# Mutating a minibinder against an archaeal glycosyl transferase family 28 protein

The target is a glycosyl transferase family 28 C-terminal domain-containing protein from a Candidatus Woesearchaeota archaeon.

Target sequence: MKIKLNSKNKVKTEKEKTIFVTVGNGKFDQLMIKIDELIERKVITNRVIAQIGLGEYKPKHFQFFTFQDSLEDHYKKADLVISHGGPGTVFEVLRLKRKLIALPNRDRTDPRHQVEYLQAISQESAALLYCNSVEELGQKLIEAKQFKFKSYCQPSCTIHQEIIKFLEK

Starting binder: MSDWERIKELARERRGIELRDVRPDTLSAVLEVDGRRVRLELTKLAPGYYRLRIESDGEVAIAIFPADEDFL

Folding the sequences together gives this model.
Amino acid sequence: MKIKLNSKNKVKTEKEKTIFVTVGNGKFDQLMIKIDELIERKVITNRVIAQIGLGEYKPKHFQFFTFQDSLEDHYKKADLVISHGGPGTVFEVLRLKRKLIALPNRDRTDPRHQVEYLQAISQESAALLYCNSVEELGQKLIEAKQFKFKSYCQPSCTIHQEIIKFLEK
Amino acid sequence: MSDWERIKELARERRGIELRDVRPDTLSAVLEVDGRRVRLELTKLAPGYYRLRIESDGEVAIAIFPADEDFL
Repeated sequence: MKIKLNSKNKVKTEKEKTIFVTVGNGKFDQLMIKIDELIERKVITNRVIAQIGLGEYKPKHFQFFTFQDSLEDHYKKADLVISHGGPGTVFEVLRLKRKLIALPNRDRTDPRHQVEYLQAISQESAALLYCNSVEELGQKLIEAKQFKFKSYCQPSCTIHQEIIKFLEK
Repeated sequence: MSDWERIKELARERRGIELRDVRPDTLSAVLEVDGRRVRLELTKLAPGYYRLRIESDGEVAIAIFPADEDFL
């Protein structure tokens, strides 16, 4: 069977926006399941690549891998990063000035409680969007289209100035 | 001297804050300011970043610093 070439071949799609998803060394299957669902529902139309870590769920609609020595190239190529709440991941993404939606992985016991510091960054700056659960991810992706992400800037304050600020509230 | 031990030394010298080891990645102090008890935790959150958690009277604030000496 021969397919006739369409004389109007639109080529302007090559700046397709990419979403990179990472869960670090852990397992976050519910995130991967949700992303497949959002692709099926056409909430996500971007190209998606994911590091699934120790995940057992195999994505149906997007590319994935388990580990790589460095994720930096993935971050730099991505137009948006969706990550677990691991601080190493979050701060690497923010250092590279990539747009970020961060979700705590509540299936892990983490003595540092990913929620507290993610909420602090989200509340104190517009450097990331905090996503409380996978159920909220669809809405957060819609919000991200309108959200004005700012560069994460370290506070210039000292420890004693932060204590004073806290006490004078 | 490790960077963590240097942080304890500088906190004492610059601010009069006696930070003590409570975990390998966490230092803690208790201060009294105008009759209010203030609990501090300084945590190695990620490479290059410390988290300061300030707690008093059931309220909490979080600040994140670069892991250098300038926040002291």

Every structure and every effect on binding described here is a computed estimate, not a measurement.

## Round 1: I54L/E59R/F65A/P66T

In the binder's strands, I54 packs against target E162, I163 and F166, E59 against F166, F65 against T158, I159 and E162, and P66 against Q154. With all four mutated, predicted affinity is higher, and this variant becomes the current lead.

The binder shifts its pose. T66 hydrogen-bonds to target S156 and T158, including a backbone-to-backbone bond with T158. R59 bonds to the backbone of target F166 and reaches K169, L54 keeps I163 and F166, and A65 keeps I159. Threonine offers a backbone NH and a hydroxyl that proline lacks, which plausibly helps, though no mutation can be credited alone.

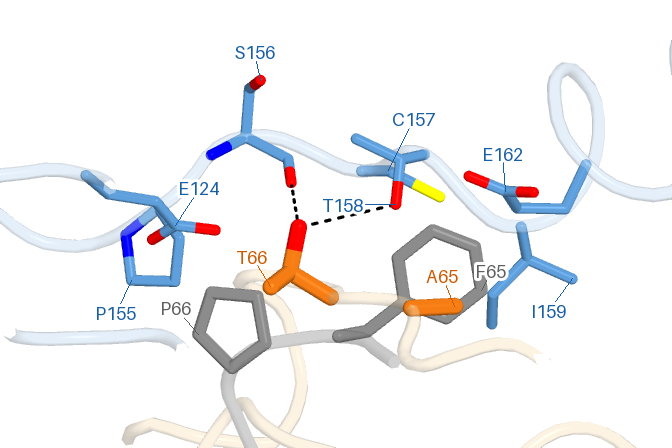
P66T and F65A near target S156, T158 and I159, with the old binder laid onto the new pose, old side chains gray, new ones orange and target residues blue. Here and below, any dashes link polar atoms that lie close in one sampled model; the text counts only contacts that most of the models share.

## Round 2: R15V/T43I/A46G/V60M

Binder A46 rests on target P87, F91 and Y117. T43 only grazes target H113, V60 grazes F166, and helical R15 has no steady partner. The variant comes out behind in the prediction.

G46 retains just a faint touch on target F91, and the other new side chains add nothing. Losing alanine's methyl group from this nonpolar patch is a likely contributor.

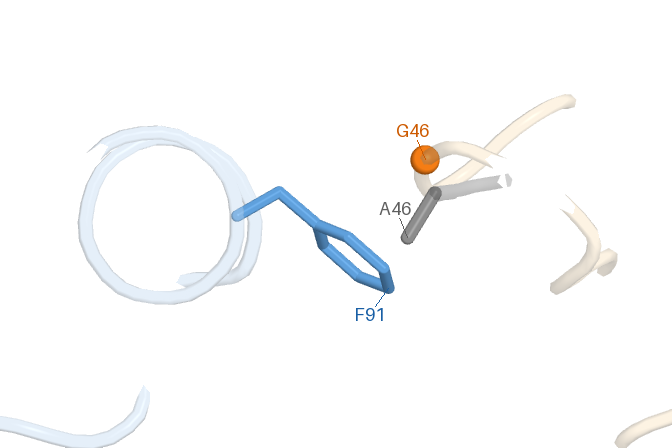
A46G beside target F91, with the old binder laid onto the new pose.

## Round 3: D25M/L31Y/R59E/A67V

Binder R59 holds target F166 and K169. The other contacts are faint: D25 with target H113, L31 with I163, and loop residue A67 with P155–C157 and I159. Predicted affinity is far lower.

No reliable pose emerges. Glutamate gives up arginine's hydrogen-bond donors, but the starting binder docks with E59, so crowding by the larger residues may also matter.

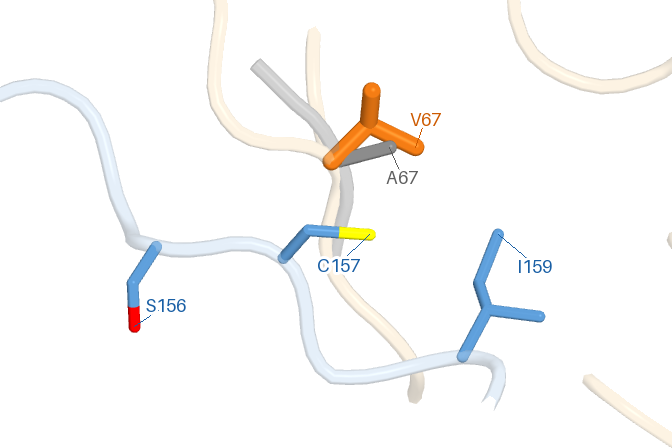
A67V with target S156, C157 and I159.

## Round 4: A61S

Binder A61 lies in a strand against target F166. With serine there, predicted affinity is essentially unchanged, and the current lead stays.

S61 still packs on the ring. The site seems to accept a small side chain with or without a hydroxyl.

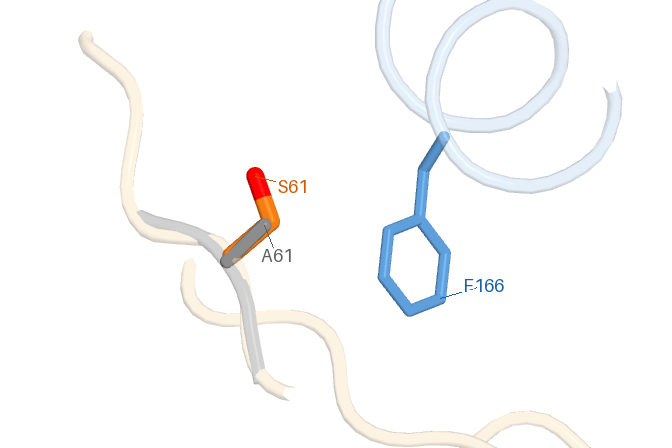
A61S against target F166.

## Round 5: F71L

F71, in the binder's C-terminal loop, has no lasting contact with the target in the current lead. Leucine comes out level in the prediction and is not kept.

L71 finds no partner either, which probably explains the indifference.

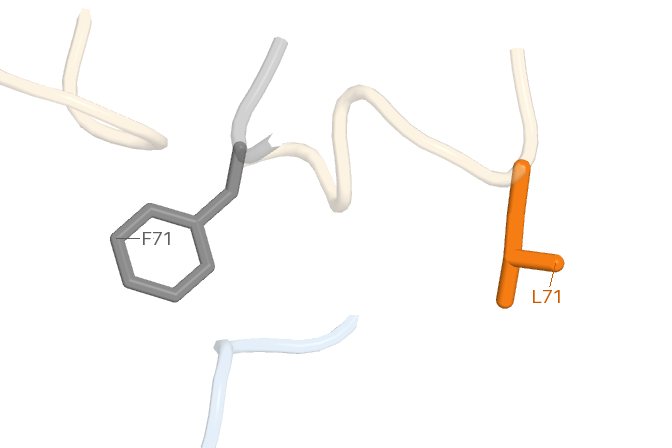
F71L, with the old binder laid onto the new pose and no target residue near enough to draw.

## Round 6: R59V/A61V

Binder R59 and A61 both lie against target F166, with R59 also bonding to its backbone and touching K169. The double mutant has lower predicted affinity.

V61 still packs on target F166, but V59 hardly reaches it and loses both the hydrogen bond and K169. Valine's short, nonpolar side chain is a likely cause, although added bulk at 61 could contribute.

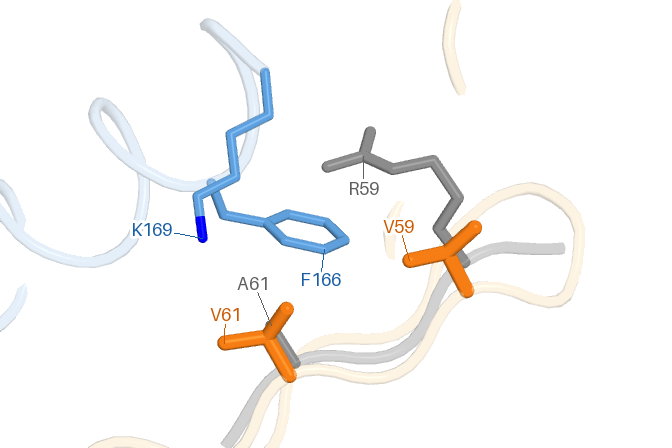
R59V and A61V near target F166 and K169.

## Round 7: D25P/A46S/L54H/F71Y

Binder A46 sits on target P87, F91 and Y117, and L54 on I163 and F166. D25 brushes target H113, while F71 has no regular partner. This variant falls far behind in the prediction.

It cannot be placed on the target with confidence. Serine and histidine bring polar groups into two hydrophobic contacts, a plausible cost, and proline may strain its loop.

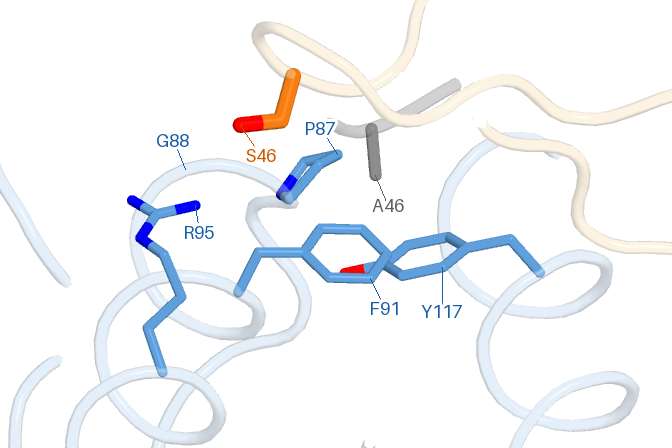
A46S among target P87, F91, R95 and Y117.

## Round 8: L45V/A65Y

Binder L45 packs along target H113, E116 and Y117, and A65 meets I159. Predicted affinity drops sharply.

The variant has no dependable pose. Valine may be too short to cover the target helix, and tyrosine may not fit at 65. Phenylalanine occupies 65 in the starting binder, so any size limit would belong to the shifted pose.

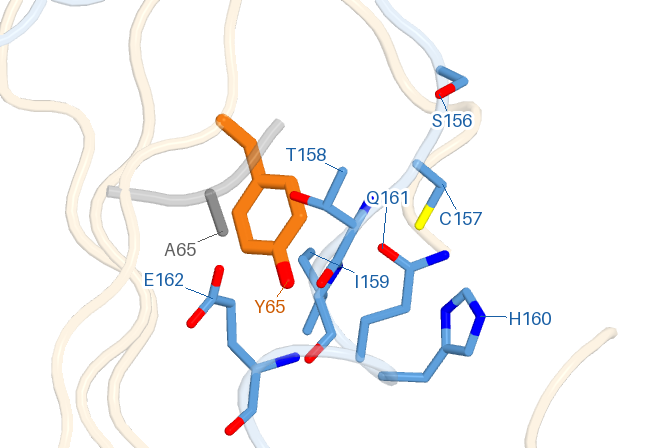
A65Y near target T158, I159 and E162, with the variant laid onto the earlier design's pose.

## Round 9: D68R

Binder D68, in a loop, lies against target Q154. Reversing its charge leaves predicted affinity about where it was, and the current lead is retained.

R68 only skims target Q154 and P155. Elsewhere binder R51 gains a hydrogen bond to target H113, while R59 loses K169. Charge at 68 appears to matter little.

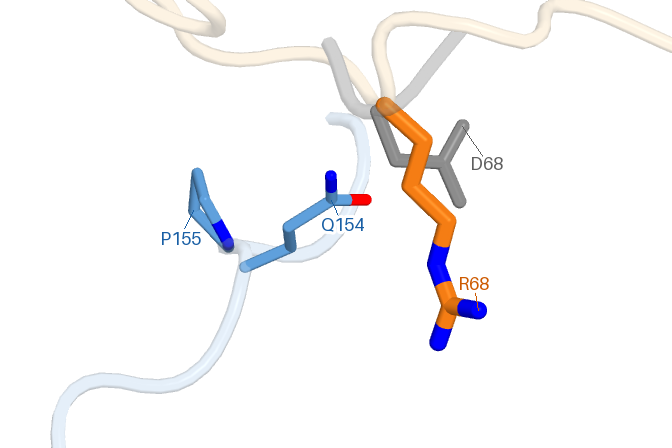
D68R beside target Q154 and P155.

## Round 10: L31K/V33L/E55M/A65Q

Binder V33 packs against target L167, and A65 against I159. L31 and E55 lightly touch target I163 and F166, respectively. The prediction puts this variant far behind.

No trustworthy pose is found. Lysine and glutamine place long polar side chains near target isoleucines, which may be unfavorable, but the four effects cannot be separated.

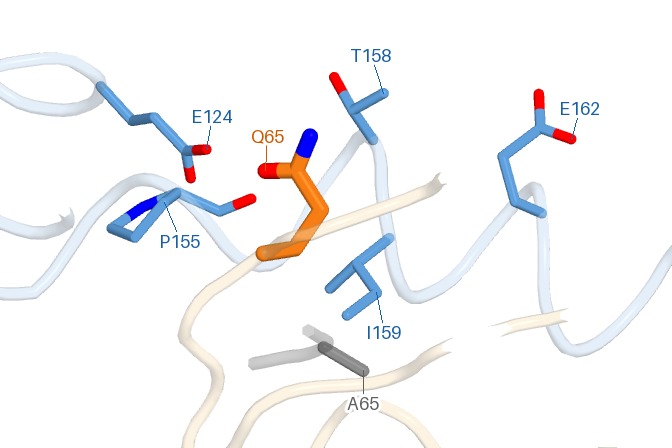
A65Q near target T158, I159 and E162.

## Round 11: A63P

Binder A63 sits in the loop between two strands and touches target E162. With proline, the design comes out ahead in the prediction and becomes the current lead.

P63 keeps the same partner. Binder A67 gains target C157, while L42, L52 and D68 lose contacts, so the contacts do not explain the gain. Proline may hold the loop in a shape suited to the interface.

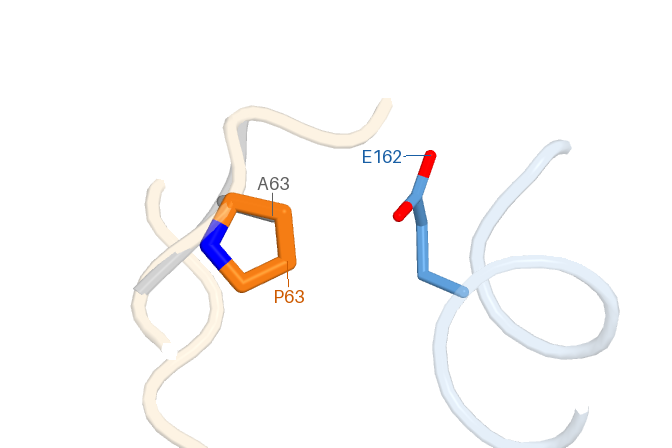
A63P against target E162.

## Round 12: A65S

Binder A65 presents its methyl group to target I159. Serine lowers the predicted affinity.

S65 still touches that isoleucine, and no other contact changes. The likely cost is a hydroxyl shielded from water against a nonpolar surface. With the tyrosine and glutamine variants, this suggests that 65 should be small and nonpolar in this pose.

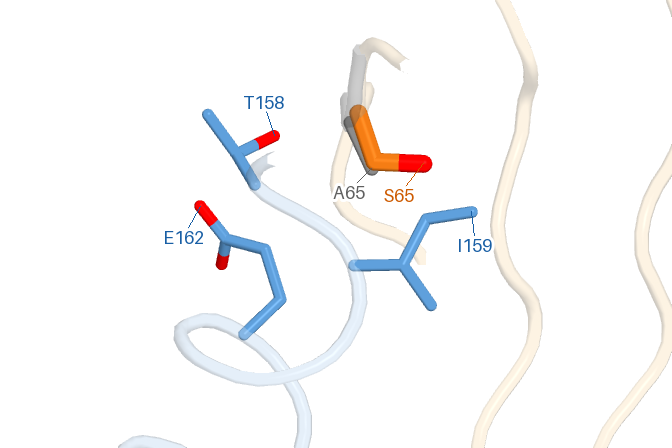
A65S beside target T158, I159 and E162.

## Round 13: V38A/S56A/A61I/L72F

Binder V38 packs on target L167, S56 and A61 on F166, and the terminal L72 on I159. Together the mutations come out behind in the prediction.

A56, I61 and F72 keep their partners, but A38 scarcely reaches target L167. Thinner packing there is the most visible loss, though isoleucine may also be too bulky at 61.

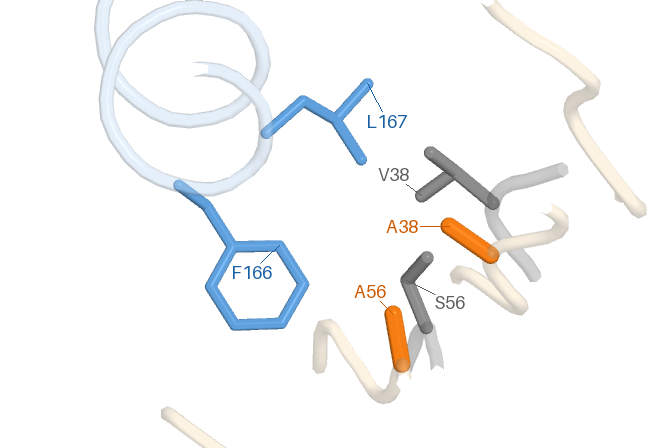
S56A and V38A with target F166 and L167.

## Round 14: L31F/R59Q/A67N/F71Y

In the current lead, binder A67 and F71 touch target C157, L31 grazes I163, and R59 bonds to the backbone of F166. Predicted affinity is lower for the variant.

N67 contacts target C157 and I159, but F31 and Y71 have no steady partners. Q59 packs on target F166 without the hydrogen bond, a loss that may account for part of the decline.

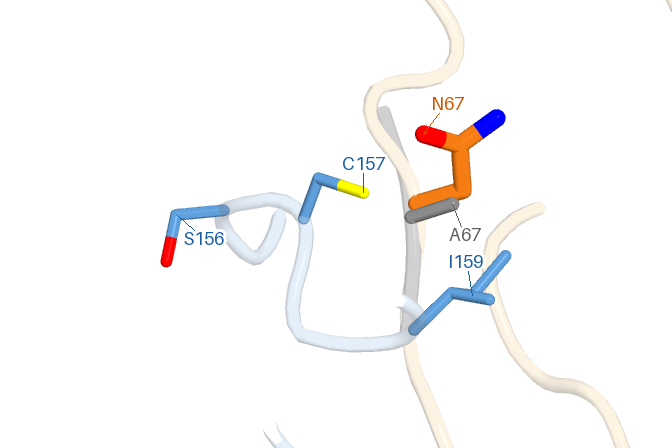
A67N near target S156, C157 and I159.

## Round 15: L40V/G48Y

Binder L40, in a strand, makes only glancing contact with target I163, as does loop residue G48 with P155. The pair raises predicted affinity, giving a new current lead.

Y48 packs against target F91, Y152, Q154 and P155, and V40 settles on I163. The binder's first helix also engages, with I7 on target I159 and H160, and L10 on C157. An aromatic ring filling space that glycine left empty is an attractive explanation, but the smaller valine may also let the binder sit closer.

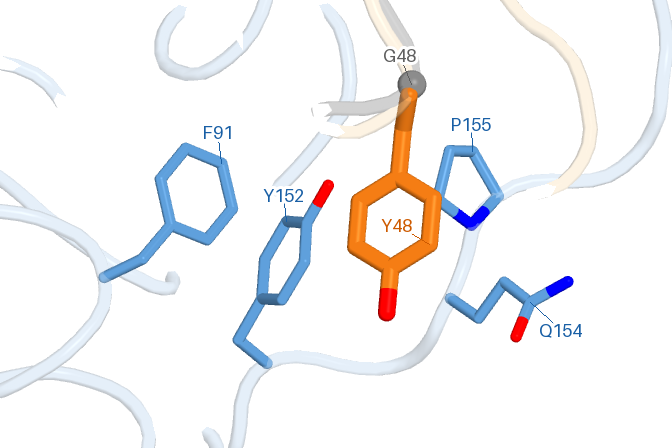
G48Y among target F91, Y152, Q154 and P155.

## Round 16: S28E/I64V

Binder I64 lies against target E116, while S28 has no stable contact. This variant trails the current lead in the prediction.

V64 touches target E116 and A120, and E28 finds no partner. Binder I7 and L10 lose their recently gained contacts. The mutated sites offer no clear explanation, though a small change in seating could be responsible.

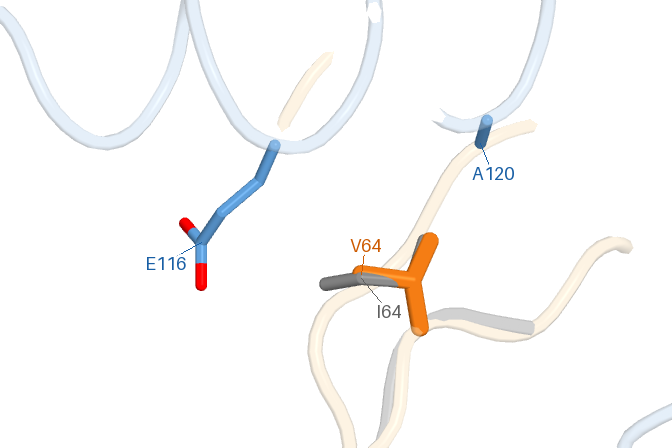
I64V beside target E116 and A120.

## Round 17: L27N/A61S

Binder loop residue L27 has no consistent target contact, and A61 rests on target F166. The prediction shows no real difference, so neither mutation is carried forward.

N27 remains unengaged and S61 keeps the ring contact. As in round 4, serine appears small enough for this site.

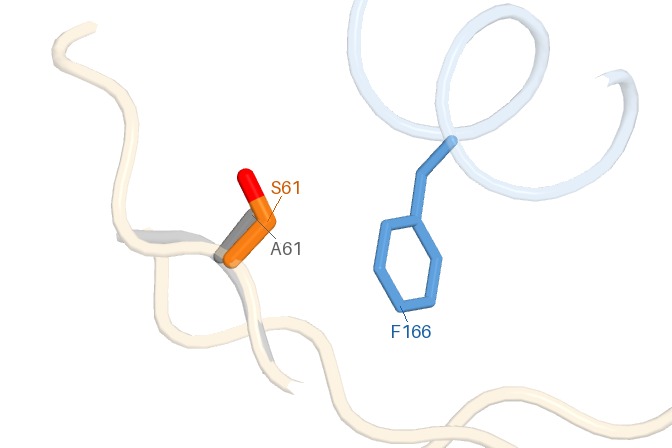
A61S next to target F166.

## Round 18: V33A/P47E/R59Q/L72V

Binder V33 packs against target L167, P47 against F91, and R59 against F166, whose backbone it also bonds. L72 now has no steady contact. The variant comes out behind in the prediction.

A33 nearly loses target L167, Q59 again lacks the hydrogen bond, and E47 puts a charge beside F91. Binder I7 and L10 lose contacts too. Any of these could contribute.

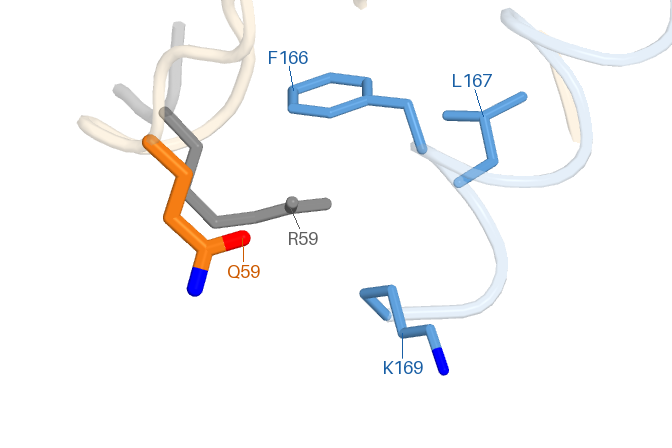
R59Q near target F166, L167 and K169.

## What the target asks of a binder

The best design is the lead from round 15, carrying L40V/G48Y/I54L/E59R/A63P/F65A/P66T. Its predicted affinity is far higher than the starting binder's, and its interface is modelled with confidence.

Final binder: MSDWERIKELARERRGIELRDVRPDTLSAVLEVDGRRVRVELTKLAPYYYRLRLESDGRVAIPIATADEDFL

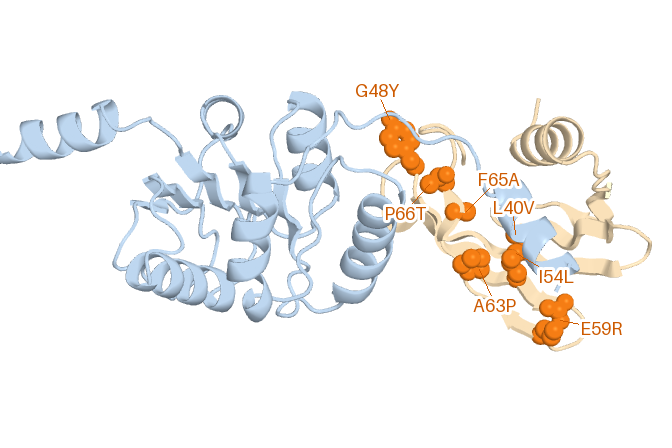
The final complex, with the target pale blue, the binder pale orange and side chains that differ from the start as orange spheres.

The predictions favor nonpolar cover along the target's C-terminal helix. Binder I7, L52 and A65 meet I159, V40 and L54 meet I163, and V33 and V38 meet L167. Position 65 does best with alanine, and even serine is penalized. Beside target F166, position 61 accepts alanine or serine.

A second patch, around target P87, F91, Y117 and Y152, takes binder L45, A46, P47 and the aromatic rings of Y48 and Y49. Nearby, binder R51 forms a salt bridge with target E116.

The favored designs also bond to the target's backbone, through T66 at S156 and T158, R59 at F166, and R36 at L167. Proline is preferred at binder position 63, perhaps for its rigidity, while 27, 68 and 71 tolerate the neutral substitutions seen there.

The predictions argue against polar or bulky residues at 65, replacing R59, shrinking 33, 38, 45 or 46, and placing polar groups at 46 or 54. Only the benefit of P63 and the cost of S65 are isolated by single mutations, so the other gains and penalties remain inferences from combined changes.